The binding site on Tribbles homolog 2, a pseudokinase, poses a problem of mixed chemistry. Charged groups such as arginines and aspartates lie beside prolines, aliphatic side chains and exposed backbone, so a binder must bury nonpolar surface without leaving polar groups unpaired. The binder here is a 90-residue minibinder. All structures and binding effects described are computed, and none has been measured.

Target sequence: MNIQLSNPINISRYGRSRHKATDFEELGLSCLRTTESSQSFSPNLGSPSPPETPDSSHCISCIGNYLLLEPLEGDHVFRAAHLHTGEELVCKVFEIGIYQESLAAYFSLGRHEHINQVVEVLLGEKRAYVFFERSHGDMHSFVRTCKKLREDEAARLFRQIASAVAHCHDNGVVLRDLKLRKFVFRNEDRSLVKLESLEDTYILEGNDDSLSEKHGCPAYVSPEILNASGSYSGKAADVWSLGVMLYTILVGRYPFHDVEPSSLFSKIRRGHFSIPENLTPKAKCLIRSILRREPAERLTSREILEHPWFLSSGAAGGAMVQGRGEQEQTVPEVNMEEELDQFFS

Starting binder sequence: MENLEKMSIEELIEKLKEIIEKGDNGGKGYSASIGIKMPEEDDIIAIIAELAKKNPKIKEVDLFSALDSSNKKKFLFEVVEEIEEIVKES

Co-folded model of the target and the binder:
């Protein structure tokens, strides 16, 4: 597996010049960050003191052309800014010994508009600094705020989600930890989503997608993963999680839910759930075609993208499909292209 | 965890808040495994399960998404707020 290669940079946190930090006013950042946070990745809350001592060796420094700012998650994901353009980014920090393994899926998949992309990798002595474009919130929070989404908006967003997953599956990558929180908005108007992370994925060695390790968020886990032993199809388990995501987007709640783990897992194993009557027949059909207890009965990720629910004429038996049938011909090709463009736009 | 079934809803909620405040914030937000690990998480689940016995609508709260988060305390307190709303509607 090739690593994303920029030349290694010897990075010293306490060797960073304060003069680099003073350019932040041009980048739209608070000038208080230019005198440095003295001890931790905290937000700009008034600079505590000039950091010129060895104690400042743990402060965020300039790393290449970037400044690392406050943490976004835990102690390894930070907000960042490009010193010359002011572009806001996200930096993920990995131990130098494991970063290649953590990033392998990003490089094997190449670029895809609905999968997060590595902007740059900078290597220090002990850590790798991996930069990504910023995001504008996540699907889990958005759906919770909206309670649920209308089918037309859900179809536009879920098509992008399914496209990202199908791309991974076509290239031998199983995601293992699919959930709404893994999808983030690329833009403020929330029209574009991307899969945020490939770091928990499994890269298949061939056509066999059998996995045995139990992985995933309890609300999204498939019934076969809950079996006490044995292997399962990684791609089919991912598709189950897509079904939970689709249901949750459309209904505003999980298809299987409880606050007690044993009760939740029992509900998942039974596979019984109810679908509100007010969803269209095509939406109900898609949900039921995905949330099958038997993995082999589920649609593939690619087949999900082909489902009639995504047609812009809606689930009313689309004029595009009826147009083909009404002509009693096998090939109304012009209409097919227009329908496909509407379906995927 | 002692006699939870004998506690009132208000007592259970206050105990829940105390445990959440004392717990750590998590920090591994990207990978959750089935079978949650933190000692206070077992206590949190037990209290919320008892609340759900007293008011079945509480089963609907988004507990596992909160437990599976690198911002765990914030989301657990949001779960508490959700529980409090359910109780007030009853």
């Amino acid at each position: 597996m090739n690593i994303q290669l920029s030349n290694p940079i010897n990075i010293s946190r306490y060797g960073r010049s304060r003069h680099k930090a003073t350019d932040f006013e041009e980048l739209g950042l608070s000038c208080l960050r230019t005198t440095e946070s003295s001890q931790s990745f905290s937000p700009n809350l008034g600079s505590p003191s000039p950091p010129e001592t060895p104690d400042s060796s743990h402060c965020i420094s300039c790393i290449g052309n970037y400044l690392l700012l406050e943490p976004l998650e835990g102690d390894h994901v930070f907000r960042a800014a490009h010193l010359h353009t002011g572009e806001e980014l996200v930096c993920k920090v990995f131990e130098i010994g494991i970063y290649q393994e953590s990033l392998a899926a990003y490089f094997s998949l190449g670029r895809h508009e609905h999968i997060n992309q590595v902007v740059e990798v900078l290597l220090g002595e002990k850590r790798a600094y991996v930069f990504f474009e910023r995001s504008h919130g996540d699907m889990h929070s958005f759906v919770r705020t909206c309670k649920k989404l209308r089918e037309d908006e859900a179809a536009r967003l879920f098509r992008q989600i399914a496209s990202a997953v199908a791309h991974c599956h076509d290239n031998g990558v199983v995601l293992r930890d699919l959930k709404l929180r893994k999808f983030v908005f690329r833009n403020e108007d929330r029209s574009l989503v991307k899969l945020e992370s490939l770091e928990d994925t499994y890269i298949l060695e061939g056509n066999d997608d059998s996995l045995s390790e139990k992985h995933g968020c309890p609300a999204y886990v498939s019934p076969e993963i809950l079996n006490a032993s044995g292997s399962y199809s990684g791609k089919a388990a991912d598709v189950w999680s897509l079904g939970v995501m689709l249901y949750t987007i459309l209904v505003g709640r999980y298809p299987f839910h409880d606050v007690e783990p044993s009760s939740l897992f029992s509900k998942i194993r039974r596979g019984h759930f109810s679908i509100p009557e007010n969803l269209t027949p095509k939406a109900k059909c898609l949900i039921r075609s995905i949330l099958r207890r038997e993995p082999a009965e589920r649609l593939t990720s690619r087949e999900i993208l082909e489902h009639p629910w995504f047609l812009s004429s809606g689930a009313a038996g689309g004029a595009m499909v009826q147009g083909r049938g009404e002509q009693e011909q096998t090939v109304p090709e012009v209409n097919m292209e227009e329908e496909l463009d509407q379906f995927f736009s | 965890m002692e006699n939870l079934e004998k506690m009132s809803i208000e007592e259970l909620i206050e105990k829940l808040k105390e445990i959440i405040e004392k717990g750590d914030n998590g920090g591994k937000g990207y990978s959750a495994s089935i079978g949650i690990k933190m000692p206070e998480e077992d206590d949190i689940i037990a209290i919320i399960a008892e609340l759900a016995k007293k008011n079945p609508k509480i089963k609907e709260v988004d507990l596992f998404s909160a437990l599976d988060s690198s911002n765990k305390k914030k989301f657990l307190f949001e779960v508490v707020e959700e529980i409090e709303e359910i109780v007030k509607e009853s």

In the starting model, binder I45, I48 and A49 on helix 2, with L63 and F64 on helix 4, cover a target patch that includes P218, V259, E260 and P261. Binder residues 59 to 61 hydrogen-bond through their backbone to target H257, while D62, S65 and D68 make polar side-chain contacts. Mutations are always in the binder, and each mutant is compared with the incumbent, the best design up to that point.

K59I/V61P changes a helix 3 residue and a nearby loop residue, both of which bond through their backbone to target H257. With these mutations present, the binder's hold is predicted to loosen greatly. No reliable pose emerges. Proline removes an amide hydrogen and restricts the backbone, which may disrupt this segment, although K59I could be equally responsible.

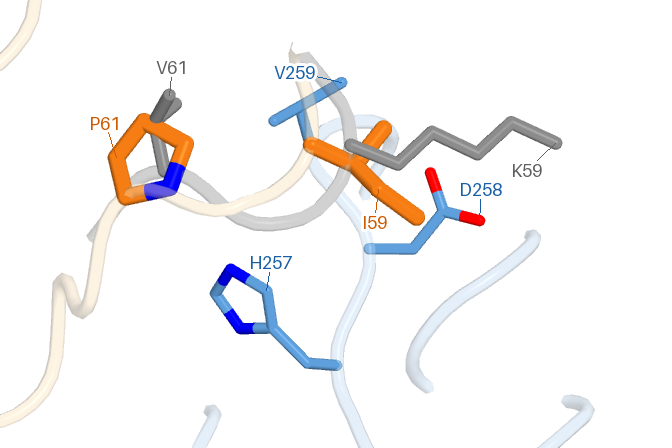
K59I/V61P beside target H257, D258 and V259, with old side chains in gray, new ones in orange and target residues in blue. Throughout, dashed lines are the polar contacts of just the one model drawn; the discussion ignores those that don't recur across predictions.

D62V/F75Q/E78D alters a loop aspartate that hydrogen-bonds to target H140 and Y254, and two helix 5 residues: F75 rests on target R181, and E78 grazes R144. The combination greatly weakens predicted binding, and the mutant cannot be placed with confidence. Valine cannot reproduce the aspartate's side-chain bonds and glutamine lacks the aromatic face, but these costs cannot be separated.

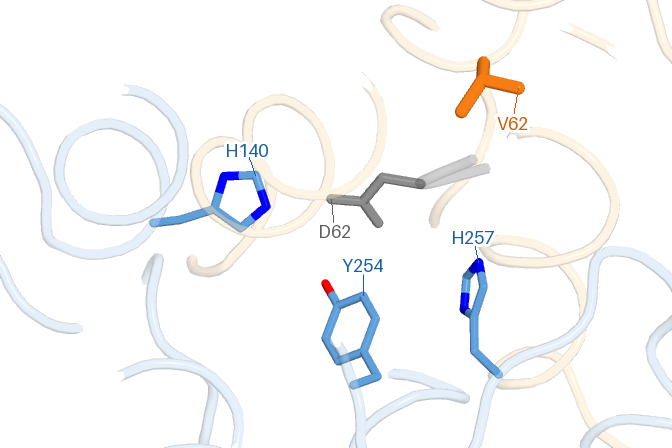
D62V with target H140, Y254 and H257.

G26N/I34L/E60D involves loop residue G26, which has no consistent contact, loop residue I34, which lies against target F265, and helix 3 residue E60, whose backbone bonds to H257. Predicted affinity increases, and this mutant becomes the incumbent. L34 now packs against target K214 and P218, N26 brushes G74, and D60 keeps the backbone bond. Leucine's different branching may seat the loop better, though no mutant tests it alone.

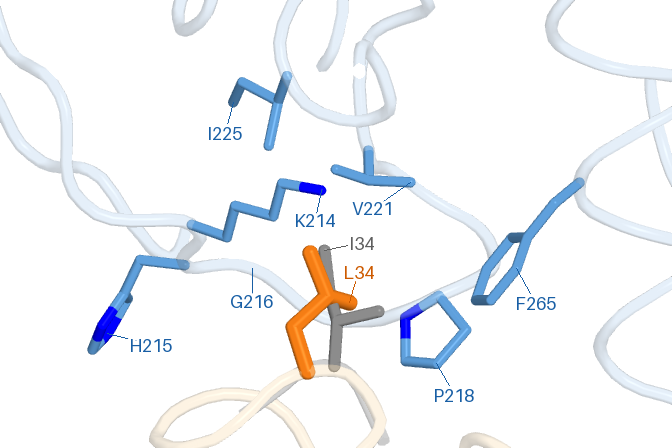
I34L among target K214, G216, P218 and F265.

D60F/D62S/E78R replaces three acidic residues. D60 bonds through its backbone to target H257, D62 bonds to H140 and Y254, and E78 now forms a salt bridge with R144. The computed affinity falls sharply, with no dependable pose. Removing three carboxylates near target R144 and R253, and putting an arginine opposite R144, probably spoils the charge complementarity.

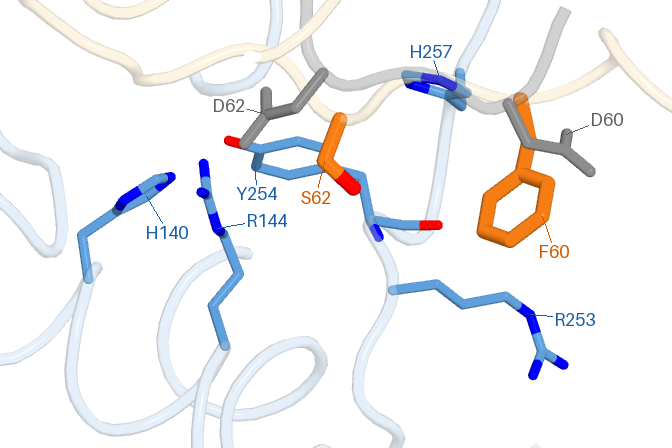
D60F and D62S near target H140, R144, R253, Y254 and H257.

A52M/K59I enlarges a helix 2 alanine that just reaches target V259 and replaces the lysine whose backbone bonds to H257. Introducing the pair lowers predicted affinity substantially. M52 packs on V259, I59 retains the backbone bond, and binder D62 gains packing on target H140, while binder A49 loses E260. These modest changes do not explain so large a drop. K59I has now accompanied two severe losses, though never on its own.

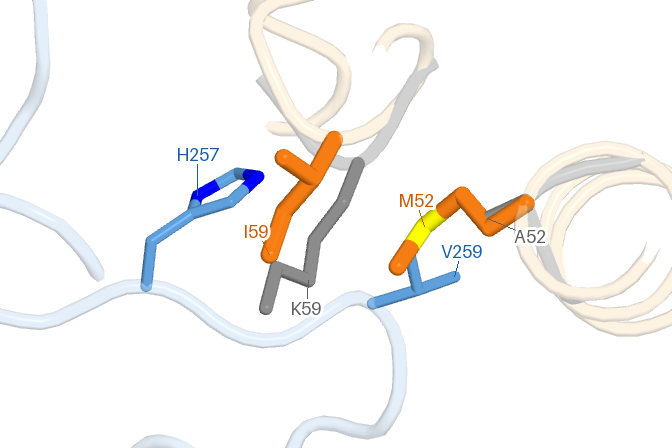
A52M/K59I beside target H257 and V259.

A32G/S65F changes a loop alanine in light contact with target H215 and a helix 4 serine that hydrogen-bonds to H140 and R181. The pair is expected to improve binding and is carried forward. F65 packs among target H140, R144, T248 and Y254, bonding to H140 through its backbone, and G32 makes a backbone hydrogen bond with G216. The pose shifts: binder D62 gives up H140 and Y254, D60 gains a salt bridge and a backbone bond to target R253, and G27 bonds to R181. The ring plausibly fills a recess that serine leaves open, though glycine may contribute too.

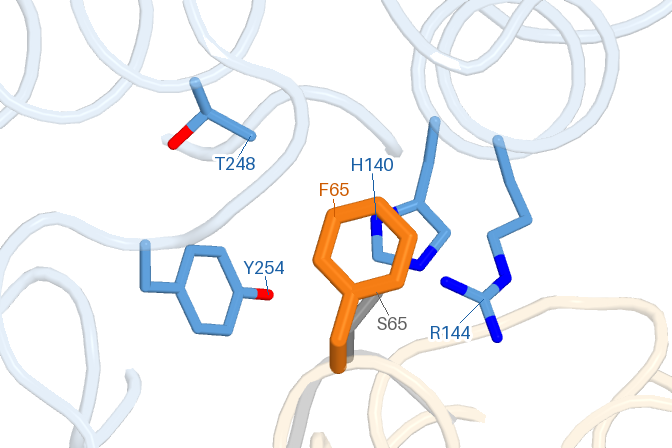
S65F among target H140, R144, T248 and Y254.

G32S/F65S/F75Y alters the glycine bonded to target G216, the newly introduced ring, and F75, which now lies on R144. With these three in place, the modelled hold loosens. S32 makes no lasting contact, S65 returns to target H140 and R181, and Y75 rests on R181. The pose shifts again, restoring backbone bonds to H257 but losing those of binder D60 to R253 and G27 to R181. This near reversal suggests that residue 65 helps set the binder's orientation.

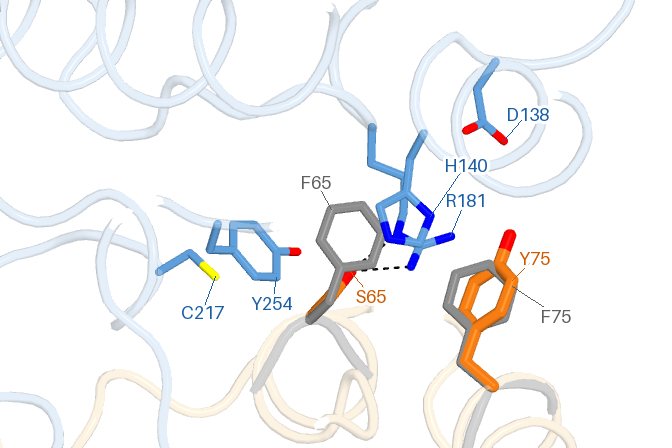
F65S and F75Y with target D138, H140, R181, C217 and Y254.

G27W/L63F puts aromatic rings in place of a loop glycine, whose backbone bonds to target R181, and a helix 4 leucine that packs on V259. This greatly weakens predicted binding and leaves the pose uncertain. Either position may lack room for a ring, and the loop may depend on glycine's conformational freedom.

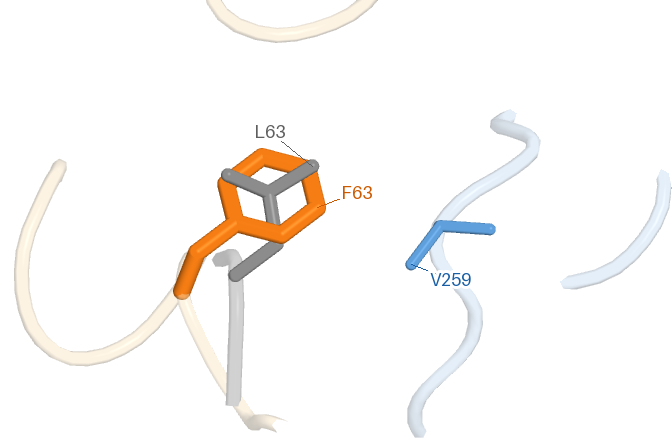
L63F next to target V259.

G27D/D68I changes the same glycine together with the helix 4 aspartate that now hydrogen-bonds to target Y254. Predicted affinity decreases steeply, and no convincing complex forms in the model. Isoleucine cannot supply that side-chain bond. Aspartate at 27 might seem suited to nearby target R181, but the existing contact uses backbone, which a side chain could disturb.

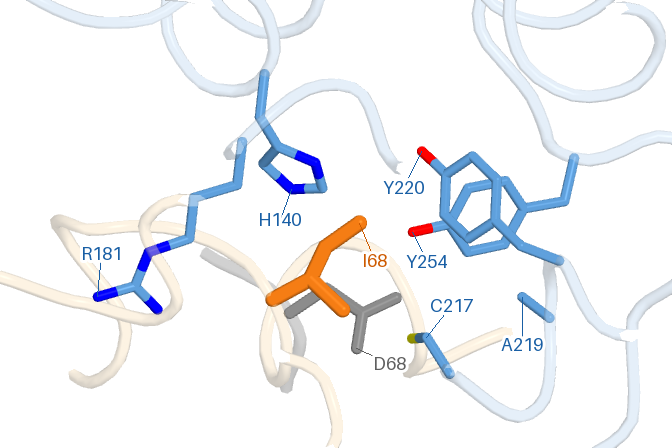
D68I near target H140, R181, C217 and Y254.

G32L/D68W adds bulk at the glycine paired with target G216 and at the aspartate bonded to Y254. The prediction is a large fall in affinity, without a trustworthy pose. Leucine may obstruct the close approach of the two backbones, consistent with the contact lost by S32, and tryptophan may crowd a polar site.

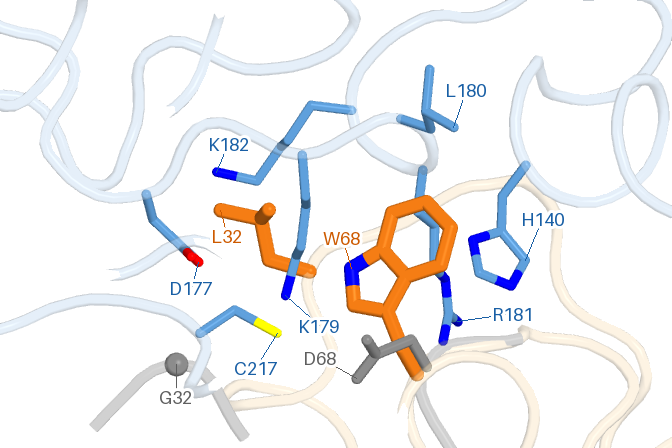
G32L/D68W near target H140, D177, K179, R181 and C217.

S31L/D68H replaces a loop serine that skims target G216, C217 and P218, along with the aspartate bonded to Y254. Introducing them lowers computed affinity markedly, and the binding mode is unresolved. Histidine can hydrogen-bond yet fares no better than isoleucine or tryptophan, so small size or negative charge may matter at 68. Each of those mutants, however, also carries a loop mutation.

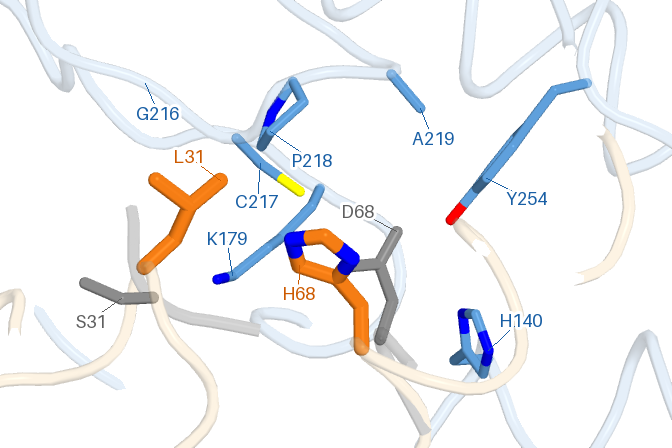
S31L/D68H near target K179, G216, C217, P218 and Y254.

S33K/A49V changes two residues with only marginal contacts, a loop serine near target G216 and a helix 2 alanine near V259. The pair is expected to improve binding and becomes the incumbent. K33 lies along target E213 and forms a salt bridge with it, and V49 packs on V259 and E260, while binder F64 loses contact with D258. Both seem to extend into available space with suitable chemistry, and their shares of the gain are unknown.

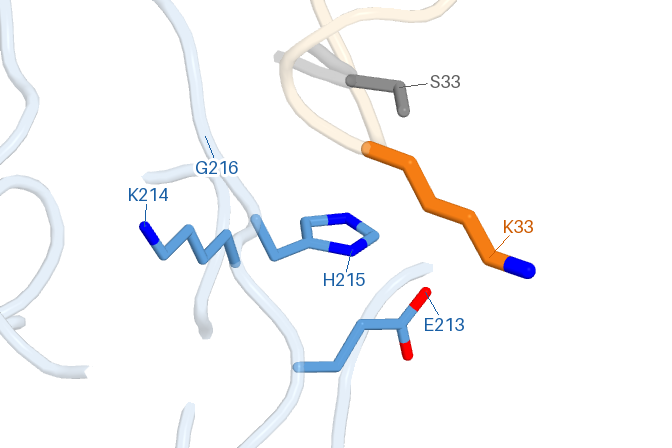
S33K beside target E213, K214, H215 and G216.

K59R/F75Y makes conservative changes to a lysine now salt-bridged to target D258 and a phenylalanine packed on S141 and R144. With both present, the hold is predicted to loosen. R59 keeps the salt bridge and adds a backbone bond to V259, and binder D60 gains packing on H257, but Y75 has no stable contact. The added hydroxyl is the likelier liability, since tyrosine also left R144 in G32S/F65S/F75Y.

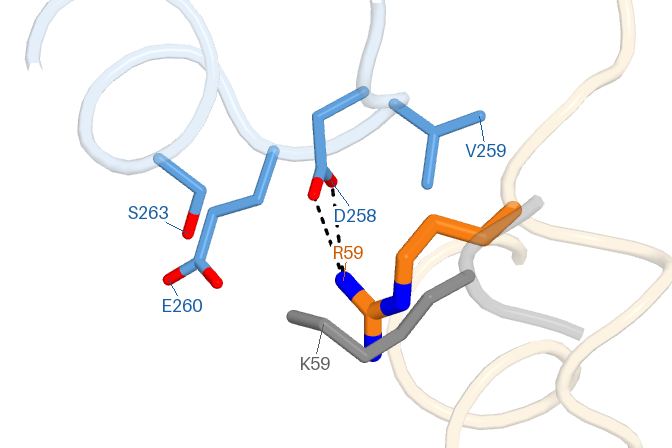
K59R with target D258, V259, E260 and S263.

N26R/F65A replaces a loop asparagine now hydrogen-bonded to target R181 and the ring set among H140, R144, T248 and Y254. This weakens modelled binding. R26 finds no regular partner, perhaps being repelled by R181, and A65 only grazes Y254. The pose shifts, returning binder D62 to H140 and Y254 while breaking the salt bridges of K59 to target D258 and D60 to R253. As with serine, a small residue at 65 appears unable to sustain the incumbent's arrangement.

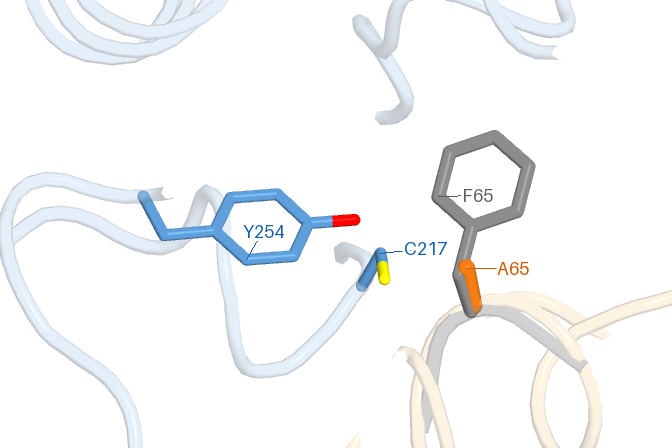
F65A near target C217 and Y254.

K59R/F64Y/F75Y revisits the lysine paired with target D258 and the ring on S141 and R144, and adds a hydroxyl to helix 4 residue F64, which packs among P218, V259, P261 and L264. Predicted affinity decreases drastically, and no pose is well supported. K59R/F75Y alone causes a smaller loss, so F64Y appears to add the further damage, probably by placing a polar group in a nonpolar pocket.

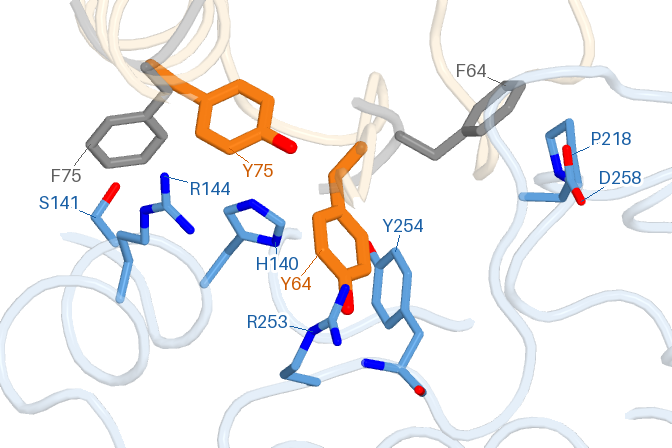
F64Y and F75Y with target H140, S141, R144, P218, R253, Y254 and D258.

The best design overall is the S33K/A49V mutant, which also carries G26N/I34L/E60D and A32G/S65F. It has a confidently modelled interface and is predicted to bind far better than the starting design.

Final binder sequence: MENLEKMSIEELIEKLKEIIEKGDNNGKGYSGKLGIKMPEEDDIIAIIVELAKKNPKIKDVDLFFALDSSNKKKFLFEVVEEIEEIVKES

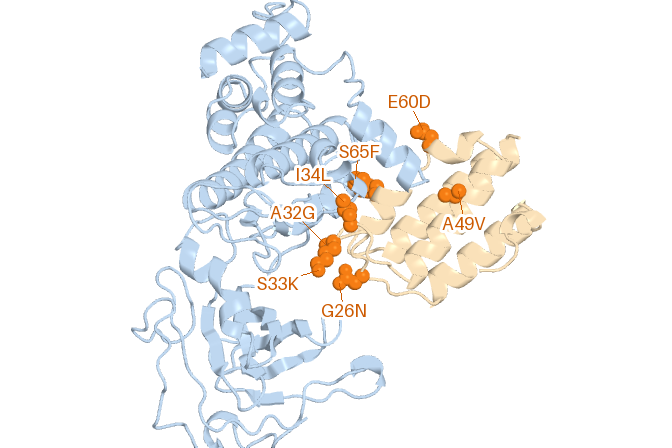
The final complex, with the target in pale blue, the binder in pale orange and the side chains that differ from the start as orange spheres.

For this target, the predictions favor two adjacent phenylalanines on binder helix 4: F64 in the nonpolar pocket of target P218, V259, P261 and L264, and F65 among H140, R144, T248 and Y254. Aliphatic binder residues at 45, 48, 49 and 63 cover the surface around target V259 and P261, and F75 rests on R144. The binder loop does best with glycines at 27 and 32 and leucine at 34, allowing backbone bonds to target R181, G216 and K214, with N26 also bonding to R181.

Around this core, the favored charges are complementary: binder K33 and K59 face target E213 and D258, and binder D60, D62 and E78 face R253 and R144. Binder D68 bonds to target Y254. The predictions disfavor tyrosine at 64 or 75, small residues at 65, bulk at the loop glycines, isoleucine at 59 and replacement of the acidic residues at 62 or 68. Most of these preferences come from combined mutations, so they are firmer for the combinations than for any single position.